Q: A tryptophan sits on one of the target's helices, with leucines and an arginine close by. What protein is this, and what binder do we start from?

A: It is an AlpA family phage regulatory protein from Enterobacterales, paired with a nanobody. Nothing here is measured: every structure and effect comes from computational prediction.

Q: Take these sequences, numbered sequentially along each chain.

Target: MKAQNHSLSALPTTGMIRPKNLALLLGISESTIWRKVKNGTLPRPIKLSERVSAFDAIEINHWLVECRGETL

Starting nanobody: QVQLAESGGGLVQAGGSLRLSCAASGRISRILNMGWFRQAPGKERDFVAGIIVLLDSIYYADSVKGRFTITRDNYKNTLYLQMDSLKPEDTAVYYCKGFVVDASIDEFVHVWGQGTLVTVSS

The predicted pose of the binder on its target:
């Protein structure tokens, strides 16, 4: 898994993505990330500990593929 | 409001080439996916080619592999489709489709262009 940085780069293909970093990669606010998780538009994160949640990169990759152009 | 505008369609002889362009406009914070679809008379809209930007992935329909090349200009938010070795079967209205983040509303949006007609004569 490639180390995370602030430049635009490809989404990690494996591992975990913290909510703040997912927001940066997708270009959307962190509050909207959580709103989309709540309404089912974005995959749910995995709870890593009581206070830490992160997104499975494989699930986010799959979600991006599903959004490619199959919905009108 | 995010909009997509296609250009480059026209009439061309079989075996010829065309290059389609799709310019994205509006307050876009990120382009997540862009692609091309086409619709021939009396048929459903079919996938042609697409780019998933964050995955650096390019996909083609089997019918166009080796003949069509999709590219993107990151600086201009413009998607291209180079169409070579055109056949009469490629005659269709070609639509650009995007999955983007609209910065003005902080939302994911699916956007379609109005389409550009490609006619390939035998």
């Amino acid at each position: 898994m490639k180390a995370q940085n602030h430049s635009l780069s490809a989404l990690p293909t494996t591992g975990m993505i913290r909510p703040k970093n997912l927001a940066l990669l997708l270009g959307i606010s962190e509050s909207t990330i959580w709103r989309k998780v709540k309404n089912g538009t974005l995959p749910r994160p995995i709870k890593l500990s009581e206070r830490v949640s992160a997104f499975d990169a494989i699930e986010i990759n799959h979600w991006l593929v599903e959004c490619r152009g199959e919905t009108l | 409001q995010v909009q997509l505008a296609e250009s480059g369609g026209g009439l061309v002889q079989a075996g010829g080439s065309l290059r389609l362009s799709c310019a994205a406009s509006g307050r876009i914070s990120r382009i997540l996916n862009m692609g091309w679809f086409r619709q021939a008379p009396g048929k459903e809209r079919d996938f042609v080619a697409g780019i998933i930007v964050l995955l650096d992935s390019i996909y083609y329909a089997d019918s166009v592999k080796g003949r069509f090349t999709i590219t993107r200009d990151n600086y201009k938010n413009t998607l291209y489709l180079q169409m070579d070795s055109l056949k009469p079967e490629d005659t269709a209205v070609y639509y650009c489709k995007g999955f983007v983040v609209d910065a003005s509303i902080d939302e994911f949006v699916h956007v379609w262009g109005q389409g550009t007609l490609v006619t390939v004569s035998s």

Replacements are always in the nanobody, and the residues they contact are the target's. The parent sequence is the best design so far.

The first step is L32V/L55P. In CDR1, L32 touches target L26 and L64; in CDR2, L55 touches L11, N61 and L64. Can I order this without worrying about losing binding?

A: No, predicted binding drops sharply. The pose shifts, V32 reaches only L64, and P55 hardly meets N61. Both changes probably thin the cover over the target's leucines.

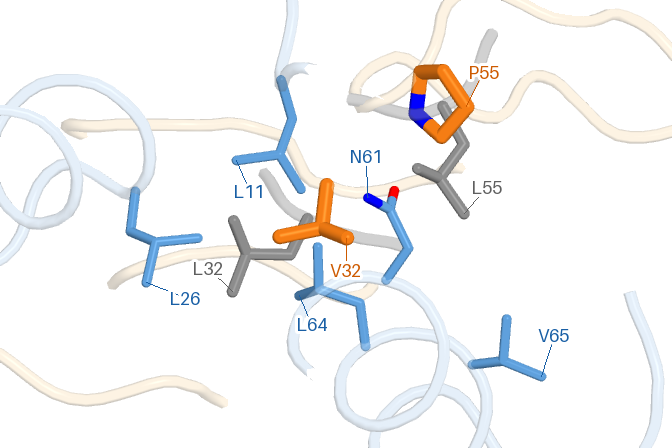
L32V/L55P near target L11, L26, N61 and L64, with old side chains gray, new ones orange and target residues blue. Throughout, dashed lines are the polar contacts of just the one model drawn; the text counts only contacts that most of the models share.

Q: L54 in CDR2 pairs its backbone with L11 and rests on L25 and L26; F99 in CDR3 lies against W63 and C67. Is binding impaired by L54G/F99S?

A: Yes, severely, in the prediction. No reliable pose emerges. Losing two large nonpolar side chains plausibly leaves too little to bury.

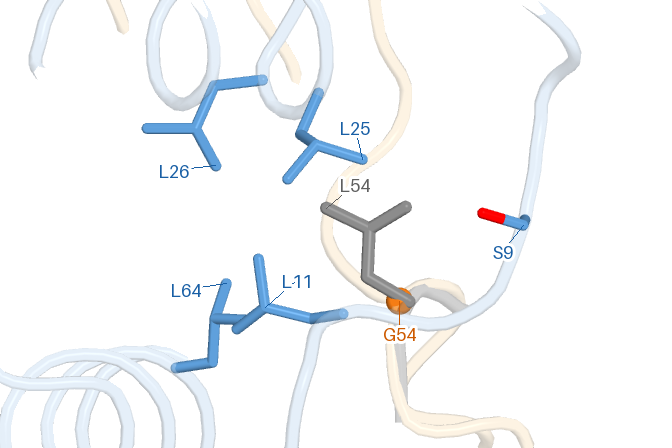
L54G, overlaid on the parent's pose, near target L11, L25 and L26.

Q: D106 in CDR3 hydrogen-bonds to target S29 and T32. Does F99T/D106Q, which also replaces the ring against W63 and C67, tighten or loosen the modelled complex?

A: It loosens it greatly, leaving the placement uncertain. Threonine offers less surface and glutamine lacks aspartate's charge; either could matter.

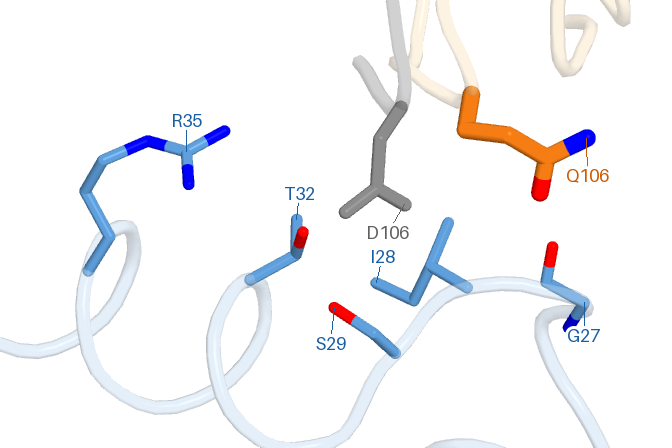
D106Q near target S29, T32 and R35.

Q: L55N/F99L changes the residues on L11, N61 and L64 and on W63 and C67. Is the prediction better, worse or a tie?

A: A tie, so the parent sequence stays. In a shifted pose, N55 hydrogen-bonds to N61 and the L11 backbone, while L99 only grazes W63 and L64. The new bonds may offset the lost packing.

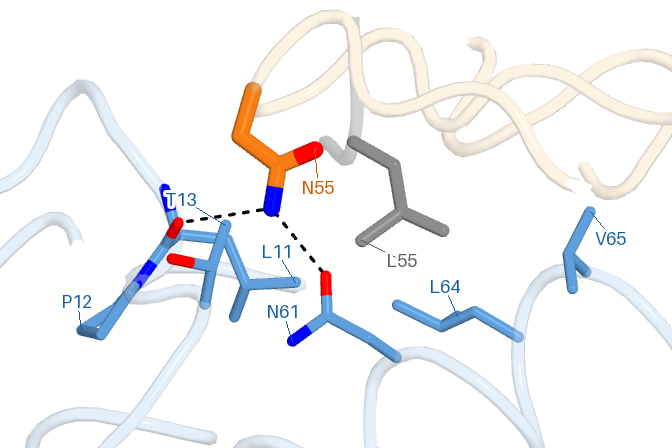
L55N near target L11, T13 and N61.

Q: K97 in CDR3 bonds to the C67 backbone. Can I safely order L55P/K97Y, which again swaps the leucine beside L11 and N61?

A: No, expected binding falls steeply. The nanobody shifts, P55 has no lasting contact, and Y97 just brushes R68. Proline cannot donate hydrogen bonds and tyrosine is a poor substitute for lysine's amine, so both are suspects.

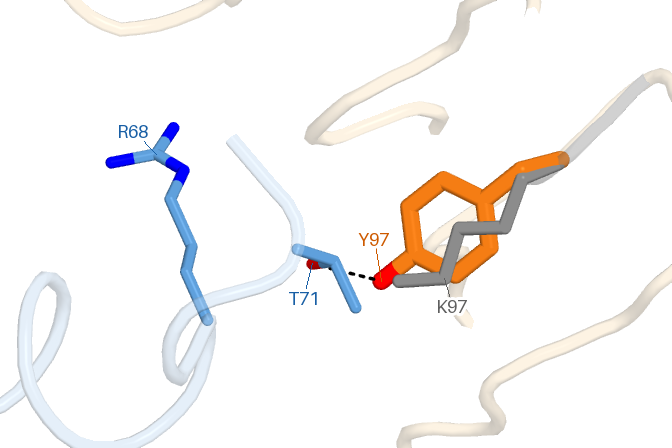
K97Y near target R68 and T71, with the old binder overlaid on the new pose.

Q: R30 in CDR1 bonds to the L24 and L25 backbone, K97 to that of C67, and F108 in CDR3 nestles among L26, I28, K36 and W63. Does R30Q/K97S/F108D impair binding?

A: Yes, predicted binding is badly impaired, with no dependable pose. Two positive donors to backbone carbonyls disappear, and a charge replaces a ring in largely oily surroundings. Any of these could contribute.

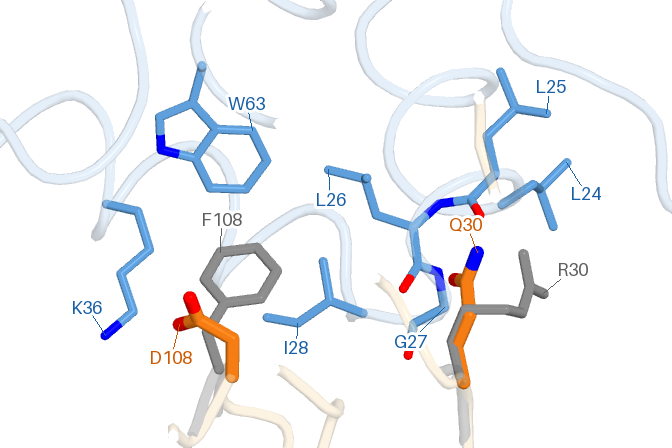
R30Q/F108D, overlaid on the parent's pose, near target L24, L25, L26, I28 and W63.

Q: Does L55N/D106L tighten or loosen the modelled complex? The old residues meet L11, N61 and L64, and target S29 and T32, respectively.

A: It loosens it. N55 again bonds to L11 and N61, but L106 only skims G27, I28 and T32. The likely cost is aspartate's hydrogen bonds, which a leucine side chain cannot make.

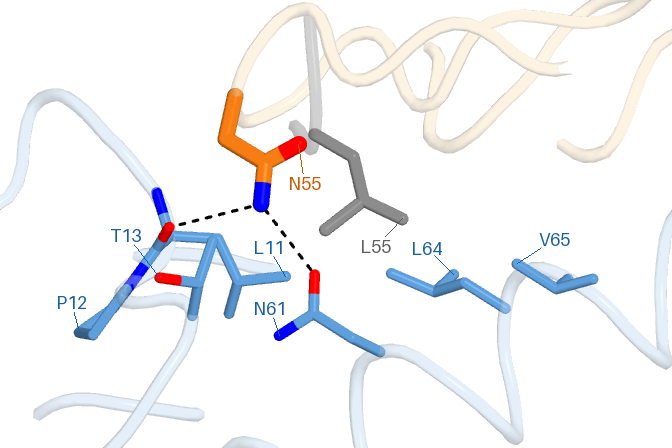
L55N near target L11, N61 and L64.

Q: L32 touches L26 and L64, Y59 in CDR2 leans on R68, and D106 holds target S29 and T32. How would you tag the prediction for L32F/Y59A/D106E?

A: Worse. F32 adds W63, and E106 still bonds to T32 and the S29 backbone, but A59 scarcely reaches R68. Nanobody F108 also loses L26, perhaps crowded by the new ring. The causes cannot be separated.

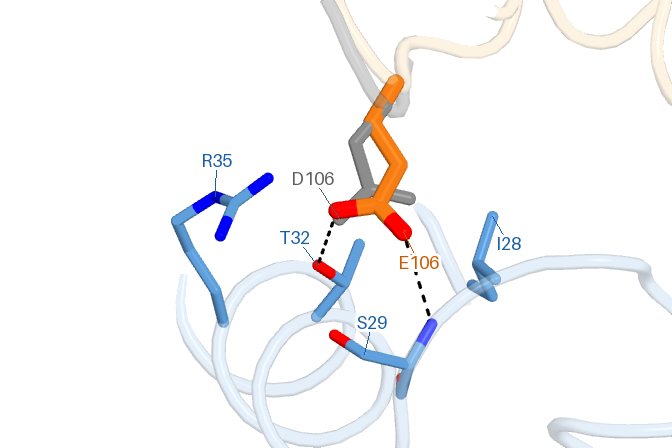
D106E near target I28, S29 and T32.

Q: V101 in CDR3 rests on I28, and L55 on L11, N61 and L64. Can I order L55Q/V101T without risking binding?

A: Yes, binding is predicted to improve, and this becomes the parent sequence. Q55 bonds to N61's side chain and backbone. T101 keeps I28, adds G27 and bonds to the L26 backbone. Both seem to satisfy polar groups bordering the nonpolar patch.

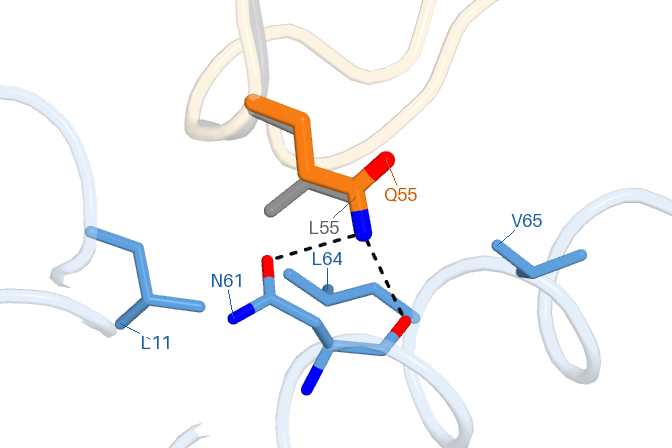
L55Q near target L11, N61 and L64.

Q: E107 in CDR3 now forms salt bridges with R35 and K36, and F108 touches L26, I28, K36 and W63. Is binding impaired by E107D/F108L?

A: Not at all; predicted binding is enhanced, and both carry forward. D107 keeps both bridges, L108 keeps all but L26, and nanobody D106 gains a backbone bond to T32. The shorter acid may seat the loop better, though the contacts hardly explain the gain.

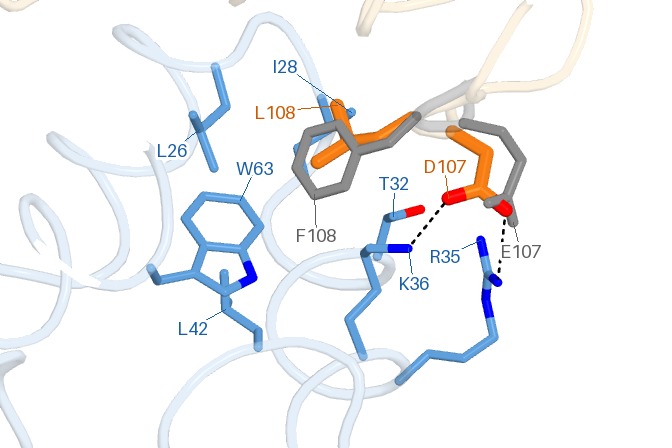
E107D/F108L near target I28, R35, K36 and W63.

Q: N33 in CDR1 bonds to the L64 backbone, Q55 to N61, and L108 touches I28, K36 and W63. Does N33D/Q55N/L108F tighten or loosen the modelled complex?

A: It tightens it, giving a new parent sequence. D33 forms a salt bridge with R68, N55 links N61 with the L11 backbone, and F108 regains L26. Charge pairing, hydrogen bonding and fuller packing may all help.

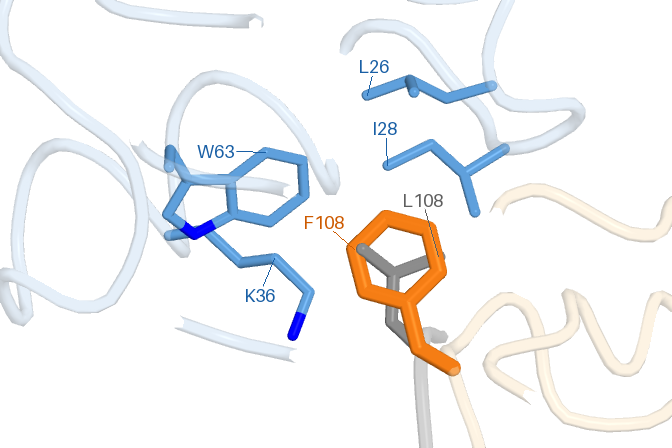
L108F near target L26, I28, K36 and W63.

Q: D33 pairs with R68, F99 covers W63, L64 and C67, and D107 pairs with K36. Which tag does D33K/F99Y/D107L get in the prediction?

A: Worse, by a wide margin, with no trustworthy pose. Both acids go, and lysine probably repels R68. Tyrosine's own effect is hidden among these changes.

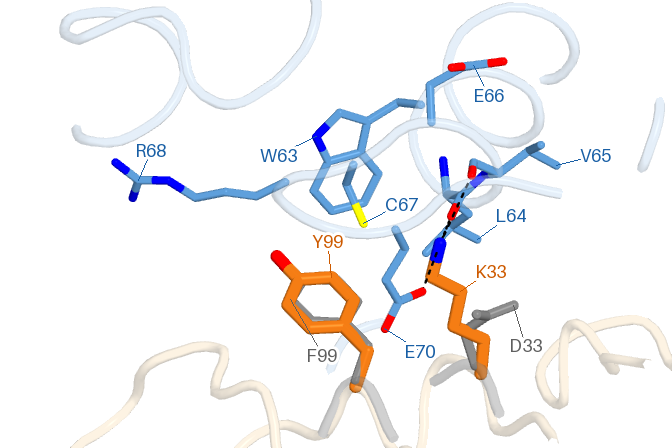
D33K/F99Y near target W63, L64, C67 and R68.

Q: I51 in CDR2 only grazes R68, while F108 sits among L26, I28, K36 and W63. Can I order I51L/F108N and expect to keep binding?

A: No, predicted binding drops. L51 remains marginal, and N108 trades all that packing for a bond to the L26 backbone. Losing the ring is the likelier cause.

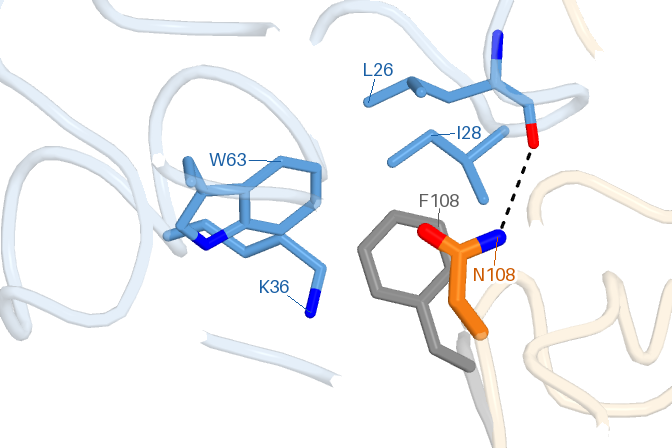
F108N near target L26, I28, K36 and W63.

Q: M34 in CDR1 scarcely meets R68, D106 bonds to target S29 and T32, and F108 lies against W63 and its neighbors. Is binding impaired by M34E/D106T/F108Y?

A: Yes, heavily, as modelled, and no pose is convincing. Position 34 usually points into a nanobody's core, where a charge could disturb the fold. The CDR3 changes may also hurt.

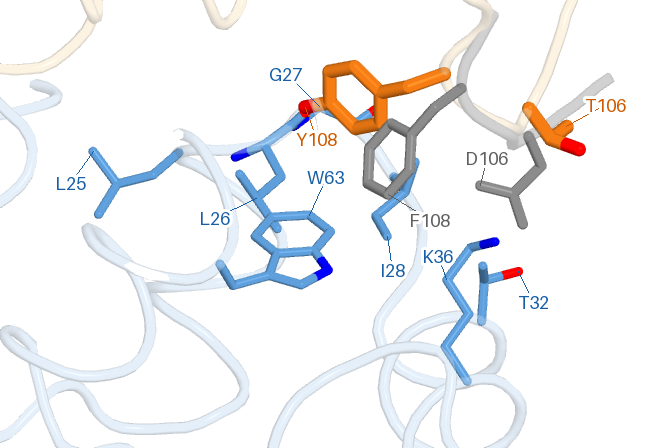
D106T/F108Y, overlaid on the parent's pose, near target I28, T32, K36 and W63.

Q: Does D106L/F108Y, at those same CDR3 contacts, tighten or loosen the modelled complex?

A: It loosens it greatly. L106 has only a backbone bond to T32. Y108 keeps K36 and W63 and reaches C67, but leaves L26 and I28. Its hydroxyl may fit poorly there, compounding the lost aspartate bonds.

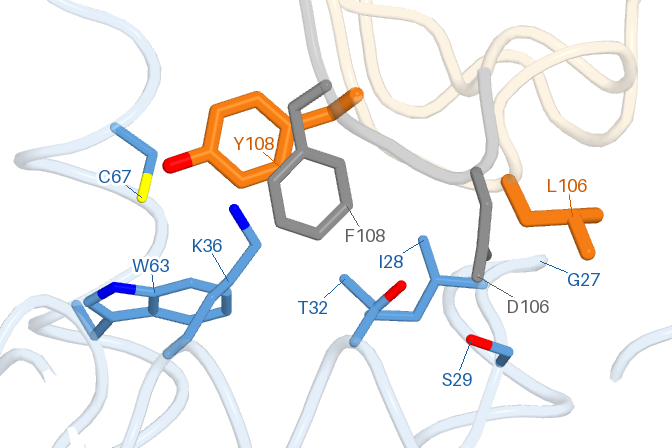
D106L/F108Y near target S29, T32, K36, W63 and C67.

Q: D33 bridges to R68, and N55 bonds to L11 and N61. Is D33E/N55L predicted to be better, worse or tied?

A: Worse. E33 bonds to the R68 backbone without the salt bridge, and L55 packs against L11, N61 and L64 without hydrogen bonds. Framework F37 and F47 also lose R68. Side-chain length seems to matter at 33, and polarity at 55.

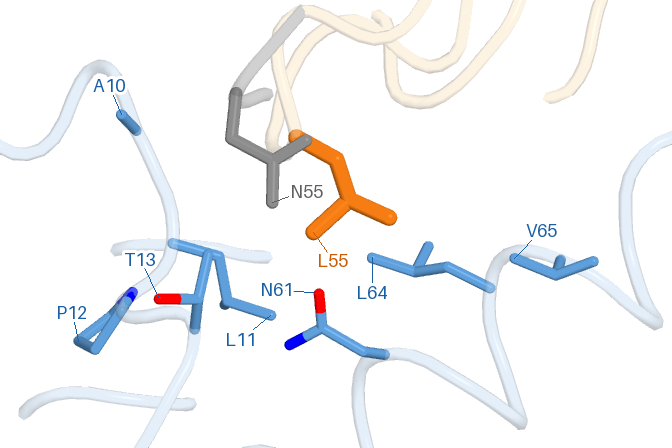
N55L near target L11, N61 and L64.

Q: L32 touches L26 and L64, and H110 in CDR3 rests on C67. Can I order L32W/H110D without worry?

A: No, computed binding falls sharply. W32 keeps both leucines and D110 moves to R68 and G69, but the pose shifts, and nanobody F37 and F47 lose R68. Tryptophan's bulk or the new charge may displace the binder.

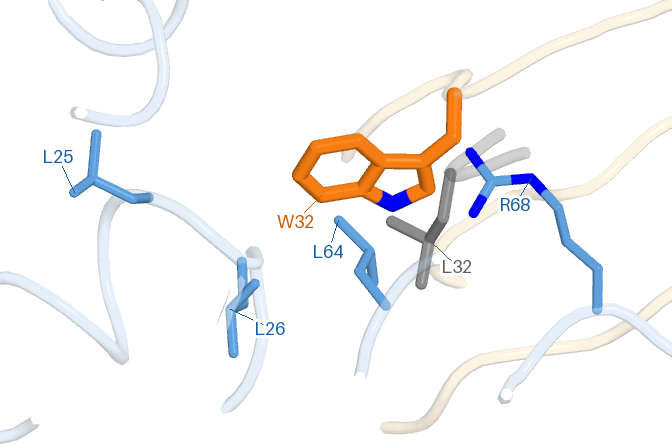
L32W near target L25, L26, L64 and R68.

Q: R30 bonds to the L24 and L25 backbone, G50 in CDR2 hardly meets R68, and Y59 now touches V65. Is binding impaired by R30K/G50L/Y59L?

A: Yes, predicted binding is impaired. K30 lies against L25 and L26 without those bonds, L50 adds little, and L59 has no stable contact. Lysine probably cannot match arginine's spread of donors, though the other replacements may share the cost.

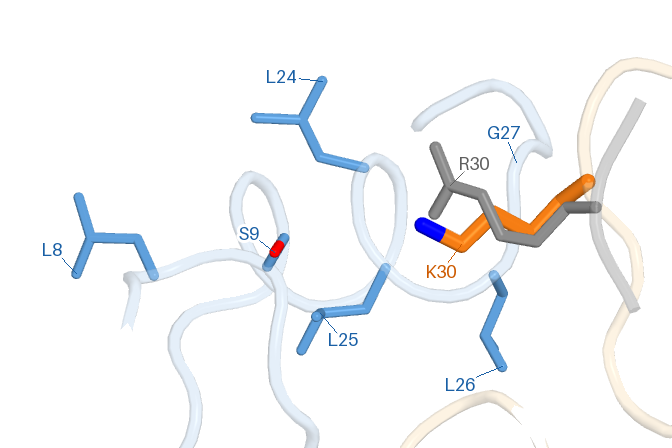
R30K near target L24, L25 and L26.

Q: Which design comes out best overall?

A: The one carrying N33D/L55N/V101T/E107D. It is predicted to bind far better than the start, with a confidently modelled interface.

Its sequence is: QVQLAESGGGLVQAGGSLRLSCAASGRISRILDMGWFRQAPGKERDFVAGIIVLNDSIYYADSVKGRFTITRDNYKNTLYLQMDSLKPEDTAVYYCKGFVTDASIDDFVHVWGQGTLVTVSS

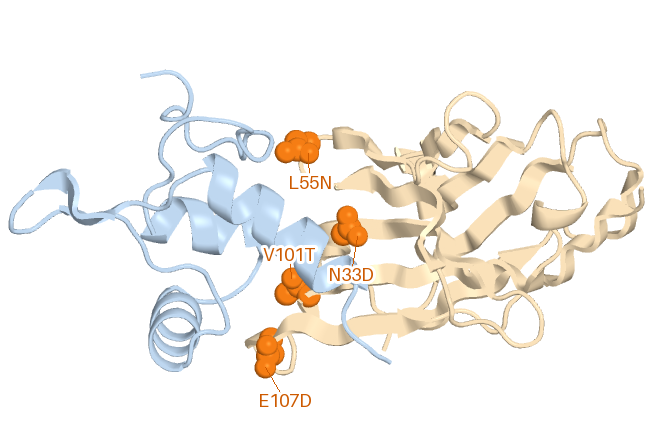
The final complex, with the target pale blue, the binder pale orange and side chains that differ from the start as orange spheres.

Q: What does this target want from a binder?

A: The predictions favor nonpolar cover for target L26, I28, W63, L64 and C67, supplied by nanobody L32, F99 and F108, with L54 against target L11. Leucine is also tolerated at 108.

Around that patch, they favor well-matched polar groups: R30 for the L24 and L25 backbone, K97 for the C67 and R68 backbone, T101 for the L26 backbone, and an amide at 55 for N61. Aspartates suit 33, facing R68; 106, facing target S29 and T32; and 107, facing K36.

They disfavor proline at 55, small residues at 54 or 99, polar groups at 108, a positive charge at 33, resizing L32 and replacing D106. Every step combines replacements, so these preferences for single positions remain inferences.